# Mutations of a helical minibinder against a BIG2 domain-containing protein

The starting design was an 80-residue minibinder that laid its second and third helices, and the loop between them, across the strands and loops of its target, a BIG2 domain-containing protein.

Target sequence: MFTGSYGKLETNTATVTVNEKTVEVESVELDTITAEVKIGETIDLKATVKPDGATDKKLTWKSSDTELATVTQTGKVKGVSEGEVKITATSSNGKSAEATVTVSKPDTE

Starting design: SMSYKDRFKYHENEYKMLFNVFKKRGDKEGMKRVERNMKIFKEDRADFEAKFNPEEDPEDMAAFFAQHEDMLSRLRRRAQ

Every structure and binding outcome described here was predicted by computation, and none was measured.

Helix 2 ran along a threonine-rich surface bordered by charges. Binder I40 and D44 rested on target T70 and T72, respectively, while binder D47 hydrogen-bonded to target T72 and T74 and paired with target K76. In the binder's loop, F52 covered target Q73 and T74, and D57 formed a salt bridge with target K58. Helix 3 brought binder Q67, D70 and M71 around target T66.

Each candidate was made from the best design so far, called the reference, and compared with it. Mutations always refer to the binder.

## R7F/D70E

The R7F/D70E candidate was computed to be strongly unfavorable. Binder D70 had hydrogen-bonded to target T66, whereas the longer glutamate only grazed it. Binder D44 and F48 also lost contact with target T72 and Q73. Position 7, in helix 1, had no lasting contact in either form, but a phenylalanine there might have disturbed the binder's own fold, so the two effects could not be separated.

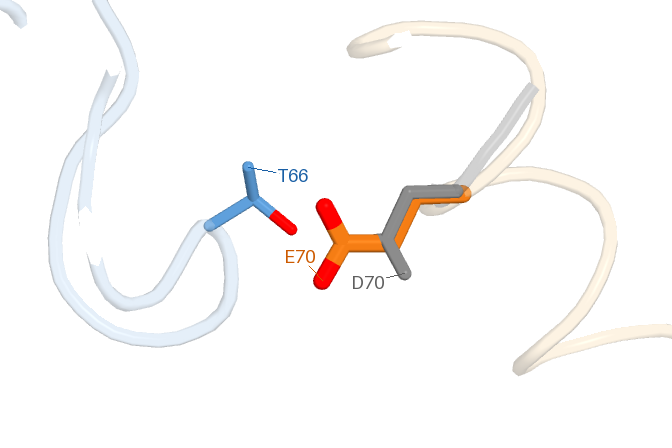
D70E beside target T66, with the old side chain in gray, the new one in orange and the target in blue. Here and below, any dashes link polar atoms that lie close in one sampled model; a bond that most other predictions lack is treated as absent in the text.

## E43P

With E43P, the modelled interface deteriorated severely. The glutamate in helix 2 had formed a salt bridge with target K78, and the mutant could no longer be placed reliably on the target. Proline lacks the amide hydrogen that a helix needs, so a damaged helix was a plausible cause.

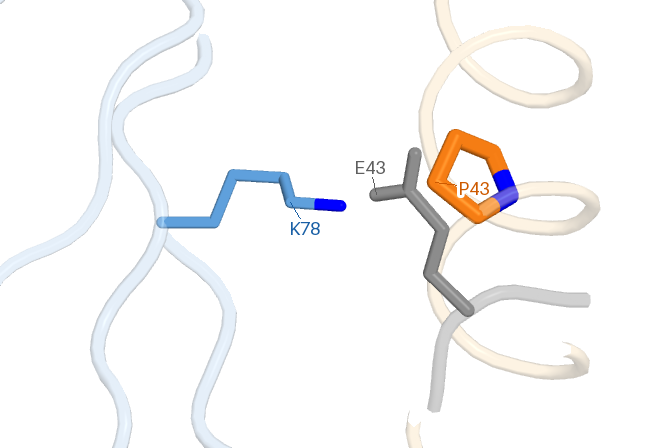
E43P shown with target K78.

## F52L

F52L was computed to be neutral and was not kept. The loop phenylalanine had lain against target Q73 and T74, while leucine found no persistent partner. The salt bridge from binder R74 to target D65 also disappeared. These contacts apparently contributed little in this setting.

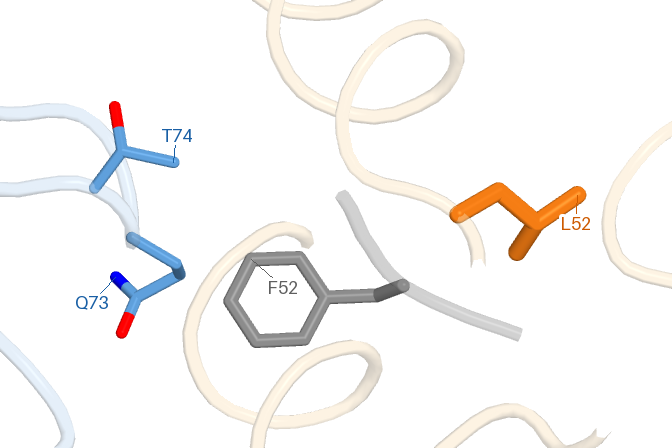
F52L near target Q73 and T74.

## R25K/K51H

R25K/K51H was predicted to strengthen binding greatly, and this candidate became the reference. Position 25, in helix 1, stayed out of the interface, and the histidine in helix 2 leaned on target T74 as the lysine had.

The contacts shifted elsewhere. Binder E56 gained a backbone hydrogen bond to target K58, and binder D60 gave up its packing and salt bridge with that lysine to settle against target Q73. Binder R33 lost its salt bridge to target E67, and binder K39 came near the like-charged target K78. This mixture does not readily explain so large a gain, and neither mutation was tested alone.

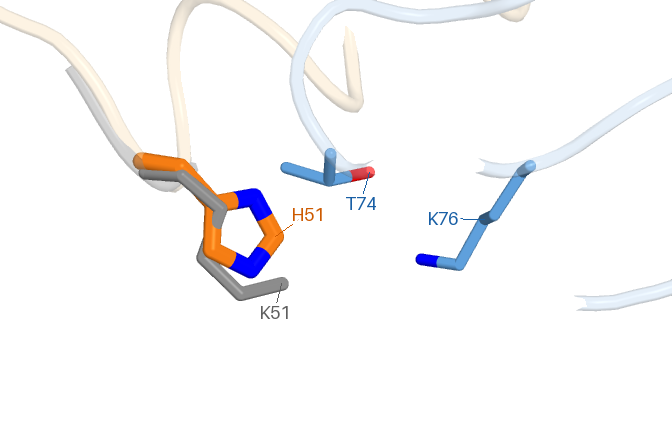
K51H with target T74 and K76.

## D70L

The modelled interface deteriorated with D70L. Leucine is close to aspartate in shape but cannot accept a hydrogen bond, and it made only glancing contact with target T66. A new salt bridge between binder R74 and target E67 did not make up the difference. Together with the earlier glutamate, this suggested that the threonine is best met by a short polar side chain.

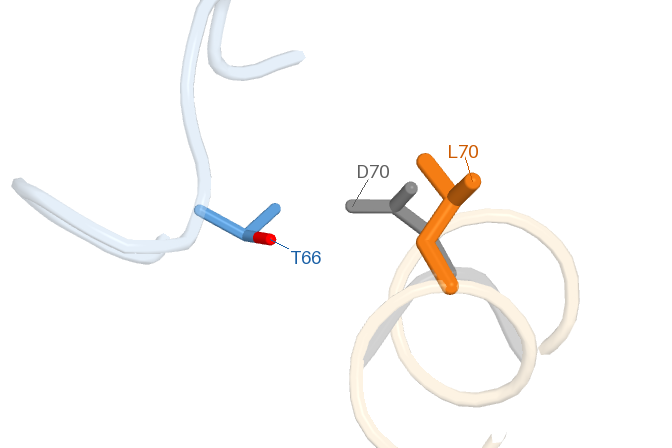
D70L next to target T66.

## H51Y/Q67I

H51Y/Q67I was predicted to weaken binding. Tyrosine preserved the contact with target T74. In helix 3, glutamine had lain across target T66 and T70 and hydrogen-bonded to the backbone of target V71, whereas isoleucine merely touched that valine. Gains elsewhere, including a salt bridge from binder D44 to target K78, did not compensate. The missing hydrogen bond was a likely cause, although the tyrosine may have shared in the cost.

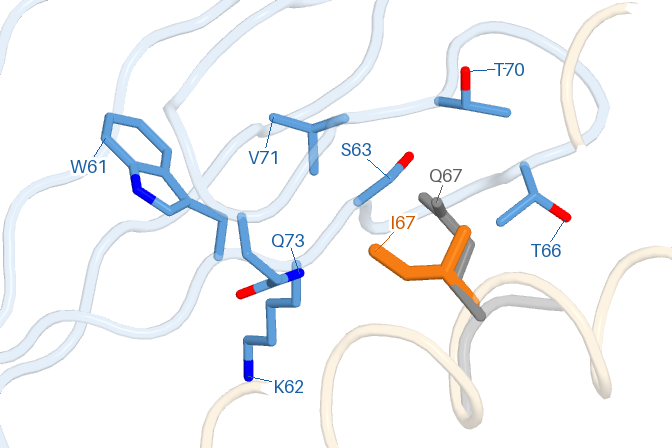
Q67I among target residues including T66, T70 and V71.

## D60Q

D60Q was computed to be favorable and was carried forward into a new reference. The aspartate, early in helix 3, had rested against target Q73. Glutamine kept that contact and added a hydrogen bond to the backbone of target L59, while neighboring binder E59 came to lie against target S92. Being longer and able to donate hydrogen bonds, glutamine probably satisfied a backbone group that aspartate could not.

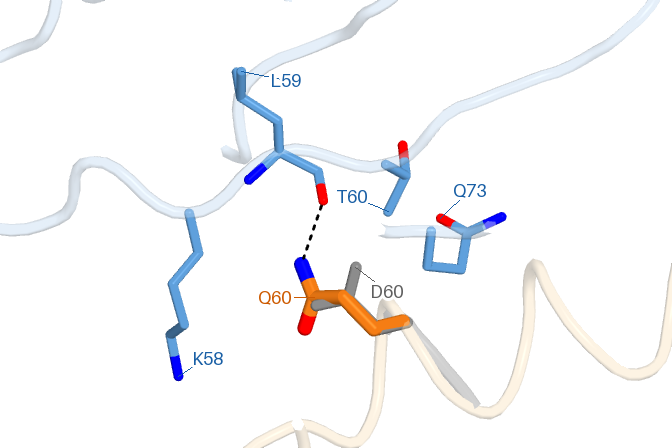
D60Q with target K58, L59, T60 and Q73.

## E43D

E43D left the modelled interface essentially unchanged, and the reference kept its glutamate. The shorter aspartate still formed the salt bridge with target K78, presumably because a flexible lysine can accommodate either length.

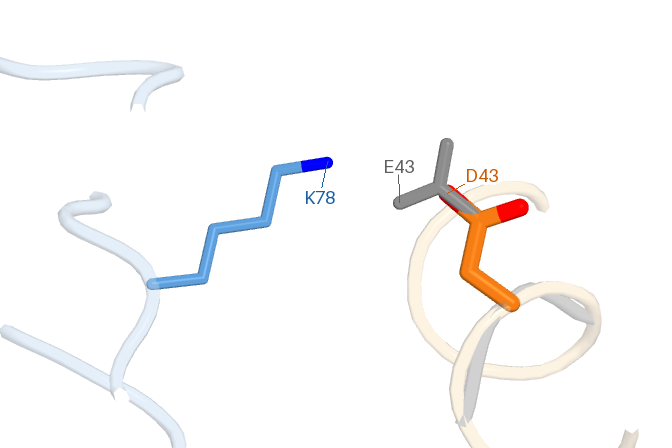
E43D opposite target K78.

## E43D/Q60D

Combining E43D with the reversion Q60D was computed to be unfavorable. The salt bridge to target K78 again survived, as did the contact of binder position 60 with target Q73. However, the hydrogen bond to the backbone of target L59 was gone, and binder E59 left target S92. Because E43D alone had been neutral, the loss pointed to the removal of the glutamine.

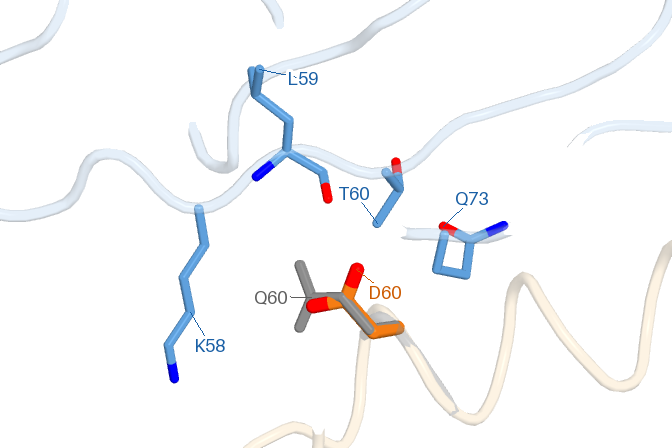
Q60D with target K58, L59, T60 and Q73.

## A63N

Predicted binding stayed about the same with A63N, which was not adopted. Asparagine sat against target T60 as alanine had, and binder E59 lost its contact with target S92. This helix 3 site accepted a somewhat larger side chain, but the amide gained no hydrogen bond to the target.

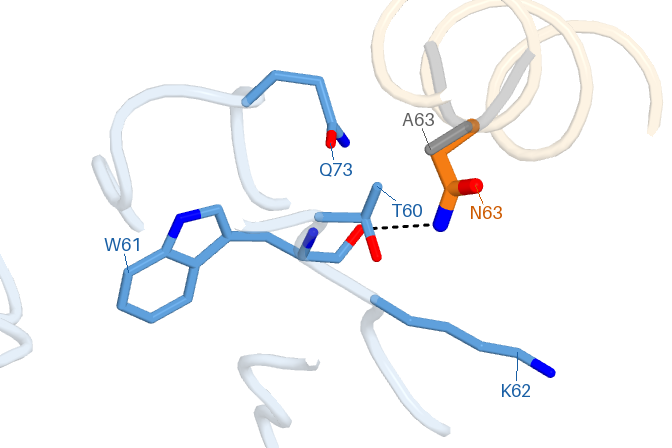
A63N beside target T60, W61, K62 and Q73.

## F52W/E56R

The loop mutations F52W/E56R were computed to be neutral, so the reference stood. Tryptophan exchanged the contact with target T74 for one with target K58, and it hydrogen-bonded to the backbone of target Q73 while still lying against that residue. Arginine retained the backbone hydrogen bond from binder position 56 to target K58. A bond made through the main chain need not depend on the side chain, which may explain why the charge reversal was tolerated.

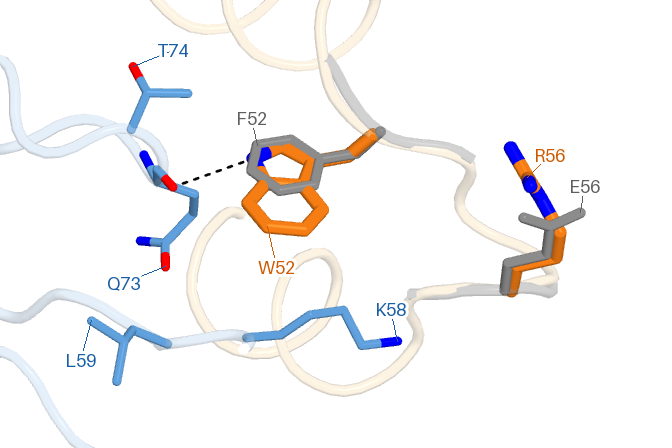
F52W and E56R with target K58, L59, Q73 and T74.

## F64M

F64M made no appreciable difference to predicted binding and was set aside. Both side chains only brushed target Q73 from helix 3. Elsewhere, binder A63 met target Q73 and binder R74 hydrogen-bonded to target T66, while binder D44 and E59 drew away from target T72 and S92. These shifts may have offset one another.

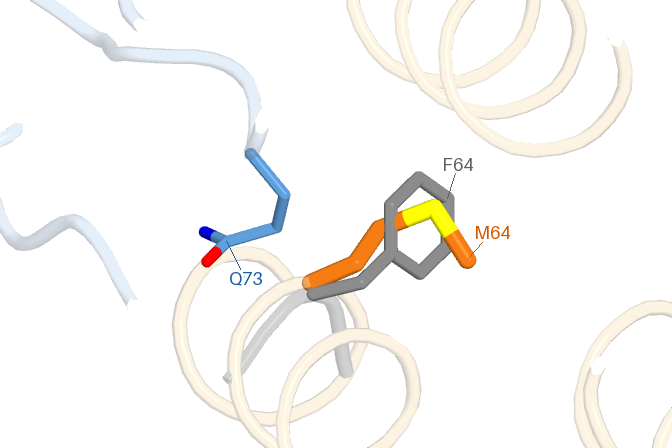
F64M near target Q73.

## D44N

The modelled interface held level with D44N, and the aspartate was retained. It had rested on target T72 from helix 2, whereas asparagine only skimmed target T70, V71 and T72. Neither the charge nor the closer contact seemed essential.

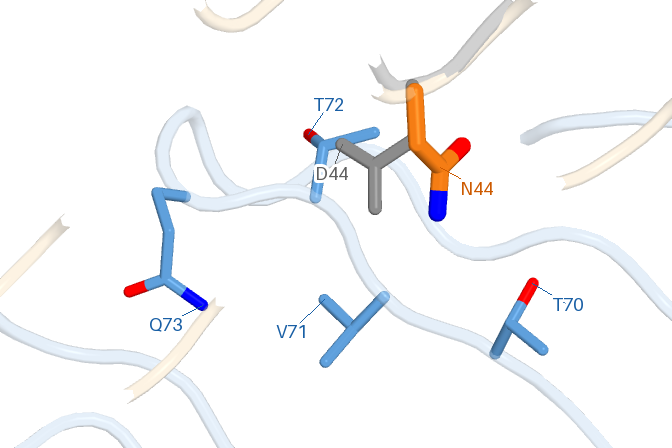
D44N alongside target T70, V71, T72 and Q73.

## E43A/F52Y

E43A/F52Y was predicted to bind about as well as the reference and did not replace it. Alanine gave up the salt bridge to target K78. Tyrosine kept the ring against target Q73 and T74 and added a hydrogen bond to the backbone of the former. Binder D57 and Q60 moved against target K58, which lost its backbone hydrogen bond with binder E56.

Either the salt bridge mattered little or the gains balanced its loss. The result supported the inference that proline at binder position 43 had done its harm through the helix.

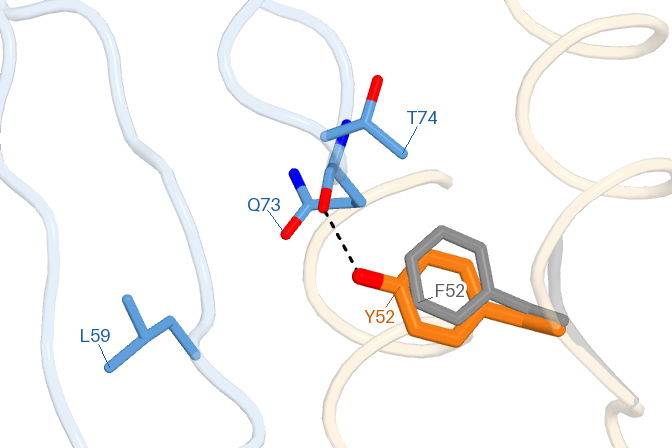
F52Y with target L59, Q73 and T74.

## E56D/E59L

The computed effect of E56D/E59L was negligible, and neither mutation was kept. Aspartate maintained the loop's backbone hydrogen bond to target K58, and leucine in helix 3 took over the glutamate's contact with target S92. Binder R74 gained a hydrogen bond to target T66. Neither mutated position appeared selective about its side chain.

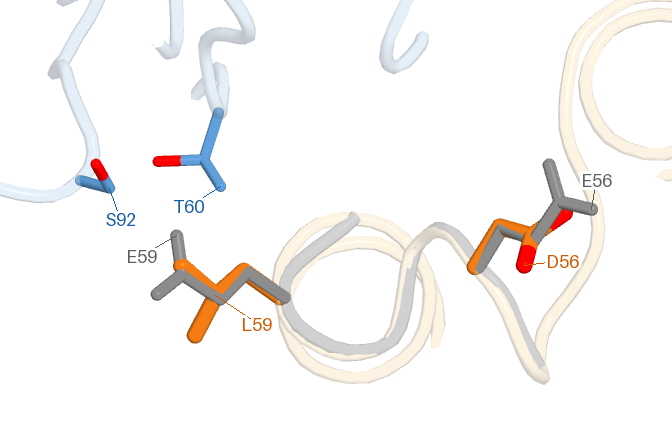
E59L and E56D, shown with target T60 and S92.

## E59R

With E59R, the modelled interface neither improved nor deteriorated, and the reference remained. Arginine still touched target S92, and it also reached target T60 and hydrogen-bonded to the backbone of target K58. The added contacts brought no net benefit, perhaps because ordering a long, flexible side chain has a cost of its own.

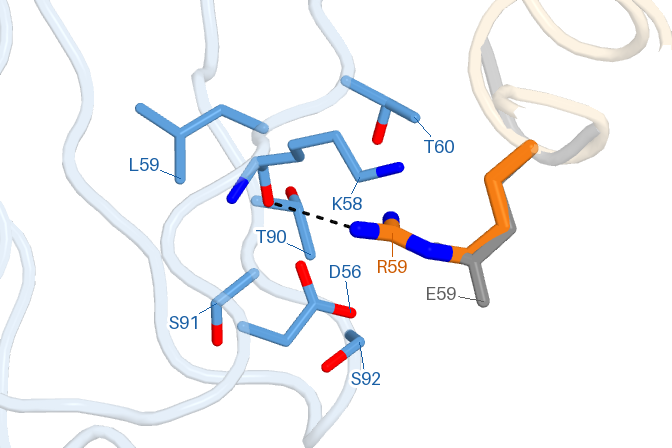
E59R among target residues including K58, T60 and S92.

## R36S/Q67H

R36S/Q67H was computed to be unfavorable. In helix 2, arginine had paired with target E67 and lain against target V80, and the short serine reached neither. Histidine touched target T70 and V71 but lacked the glutamine's backbone hydrogen bond and its contact with target T66. Binder Q60 also slipped off target Q73. Each mutation removed a polar interaction, so either could have been responsible.

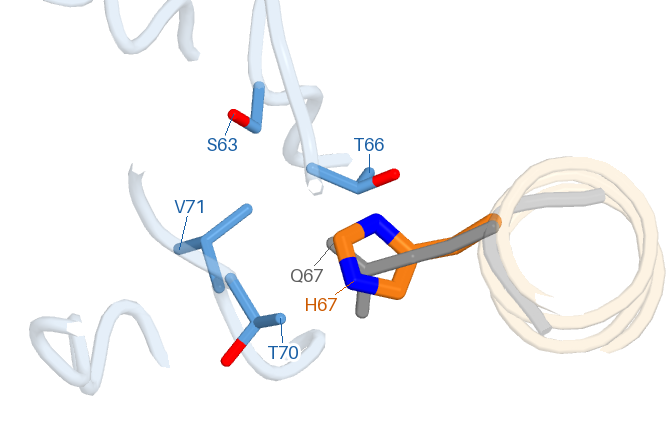
Q67H with target S63, T66, T70 and V71.

## A63I

Binding was predicted to weaken with A63I. Alanine had touched only target T60, whereas isoleucine extended to target K62 and Q73 as well. Binder E59 lost target S92, but that had also happened in neutral candidates. Since asparagine had been tolerated here, the bulky, β-branched isoleucine may have crowded this polar surface, although the contacts alone did not establish a cause.

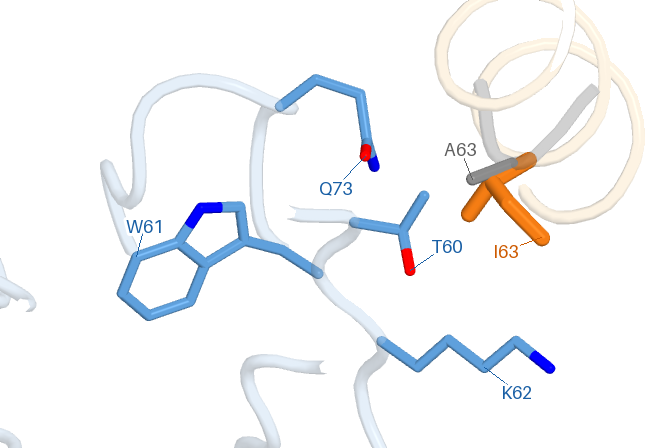
A63I beside target T60, W61, K62 and Q73.

## Q67L/M71G

In the Q67L/M71G candidate, the modelled interface deteriorated. Leucine covered target T66, T70 and V71 but could not hydrogen-bond to the valine's backbone. Methionine had rested on target T66 and T70, and glycine left only a faint contact with the former. Binder D44 gained a salt bridge with target K78, which did not restore the balance. The lost hydrogen bond, the lost packing and glycine's tendency to loosen a helix were all possible causes.

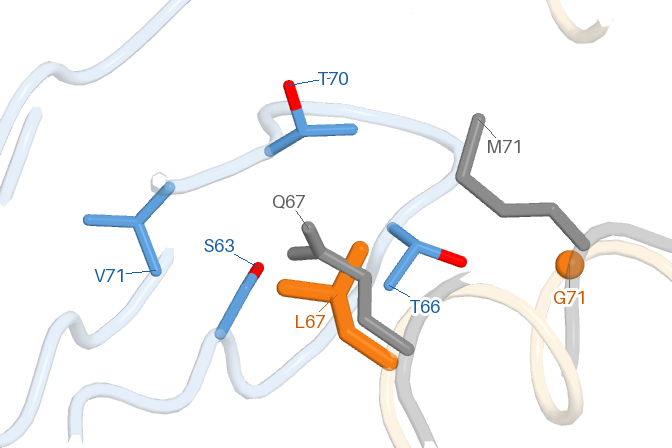
Q67L and M71G with target S63, T66, T70 and V71.

## The final design: R25K/K51H/D60Q

The best design overall carried R25K/K51H/D60Q. It was computed to be far more favorable than the starting design, and its interface was predicted with confidence.

Final design: SMSYKDRFKYHENEYKMLFNVFKKKGDKEGMKRVERNMKIFKEDRADFEAHFNPEEDPEQMAAFFAQHEDMLSRLRRRAQ

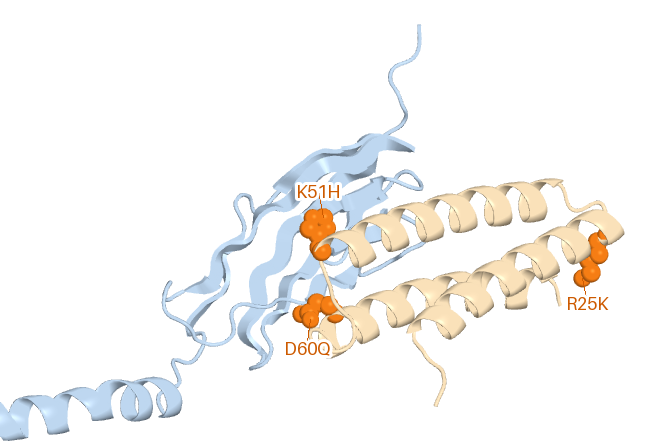
The final complex, with the target in pale blue, the binder in pale orange and the side chains that differ from the start as orange spheres.

## What the target wants from a binder

The predictions favor polar side chains that fit the target's threonines and exposed backbone. The clearest evidence lies in helix 3, with glutamine at binder position 60 to reach the backbone of target L59 and aspartate at binder position 70 to meet target T66. Binder Q67, bonded to the backbone of target V71, also appears preferred, although every replacement came with a second mutation. Binder H51 and K25 are favored as a pair.

Binder R36 and M71 are worth retaining, with the caveat that neither was changed alone. Binder I40, D47 and D57 supply packing, hydrogen bonds and salt bridges in the model, but their importance was not tested. Binder positions 43, 44, 52, 56, 59 and 64 accepted substitutions, and extra contacts there brought no predicted gain.

The predictions argue against proline within helix 2, isoleucine in place of the small residue at binder position 63, and the exchange of helix 3's hydrogen-bonding side chains at positions 67 and 70 for hydrophobic ones.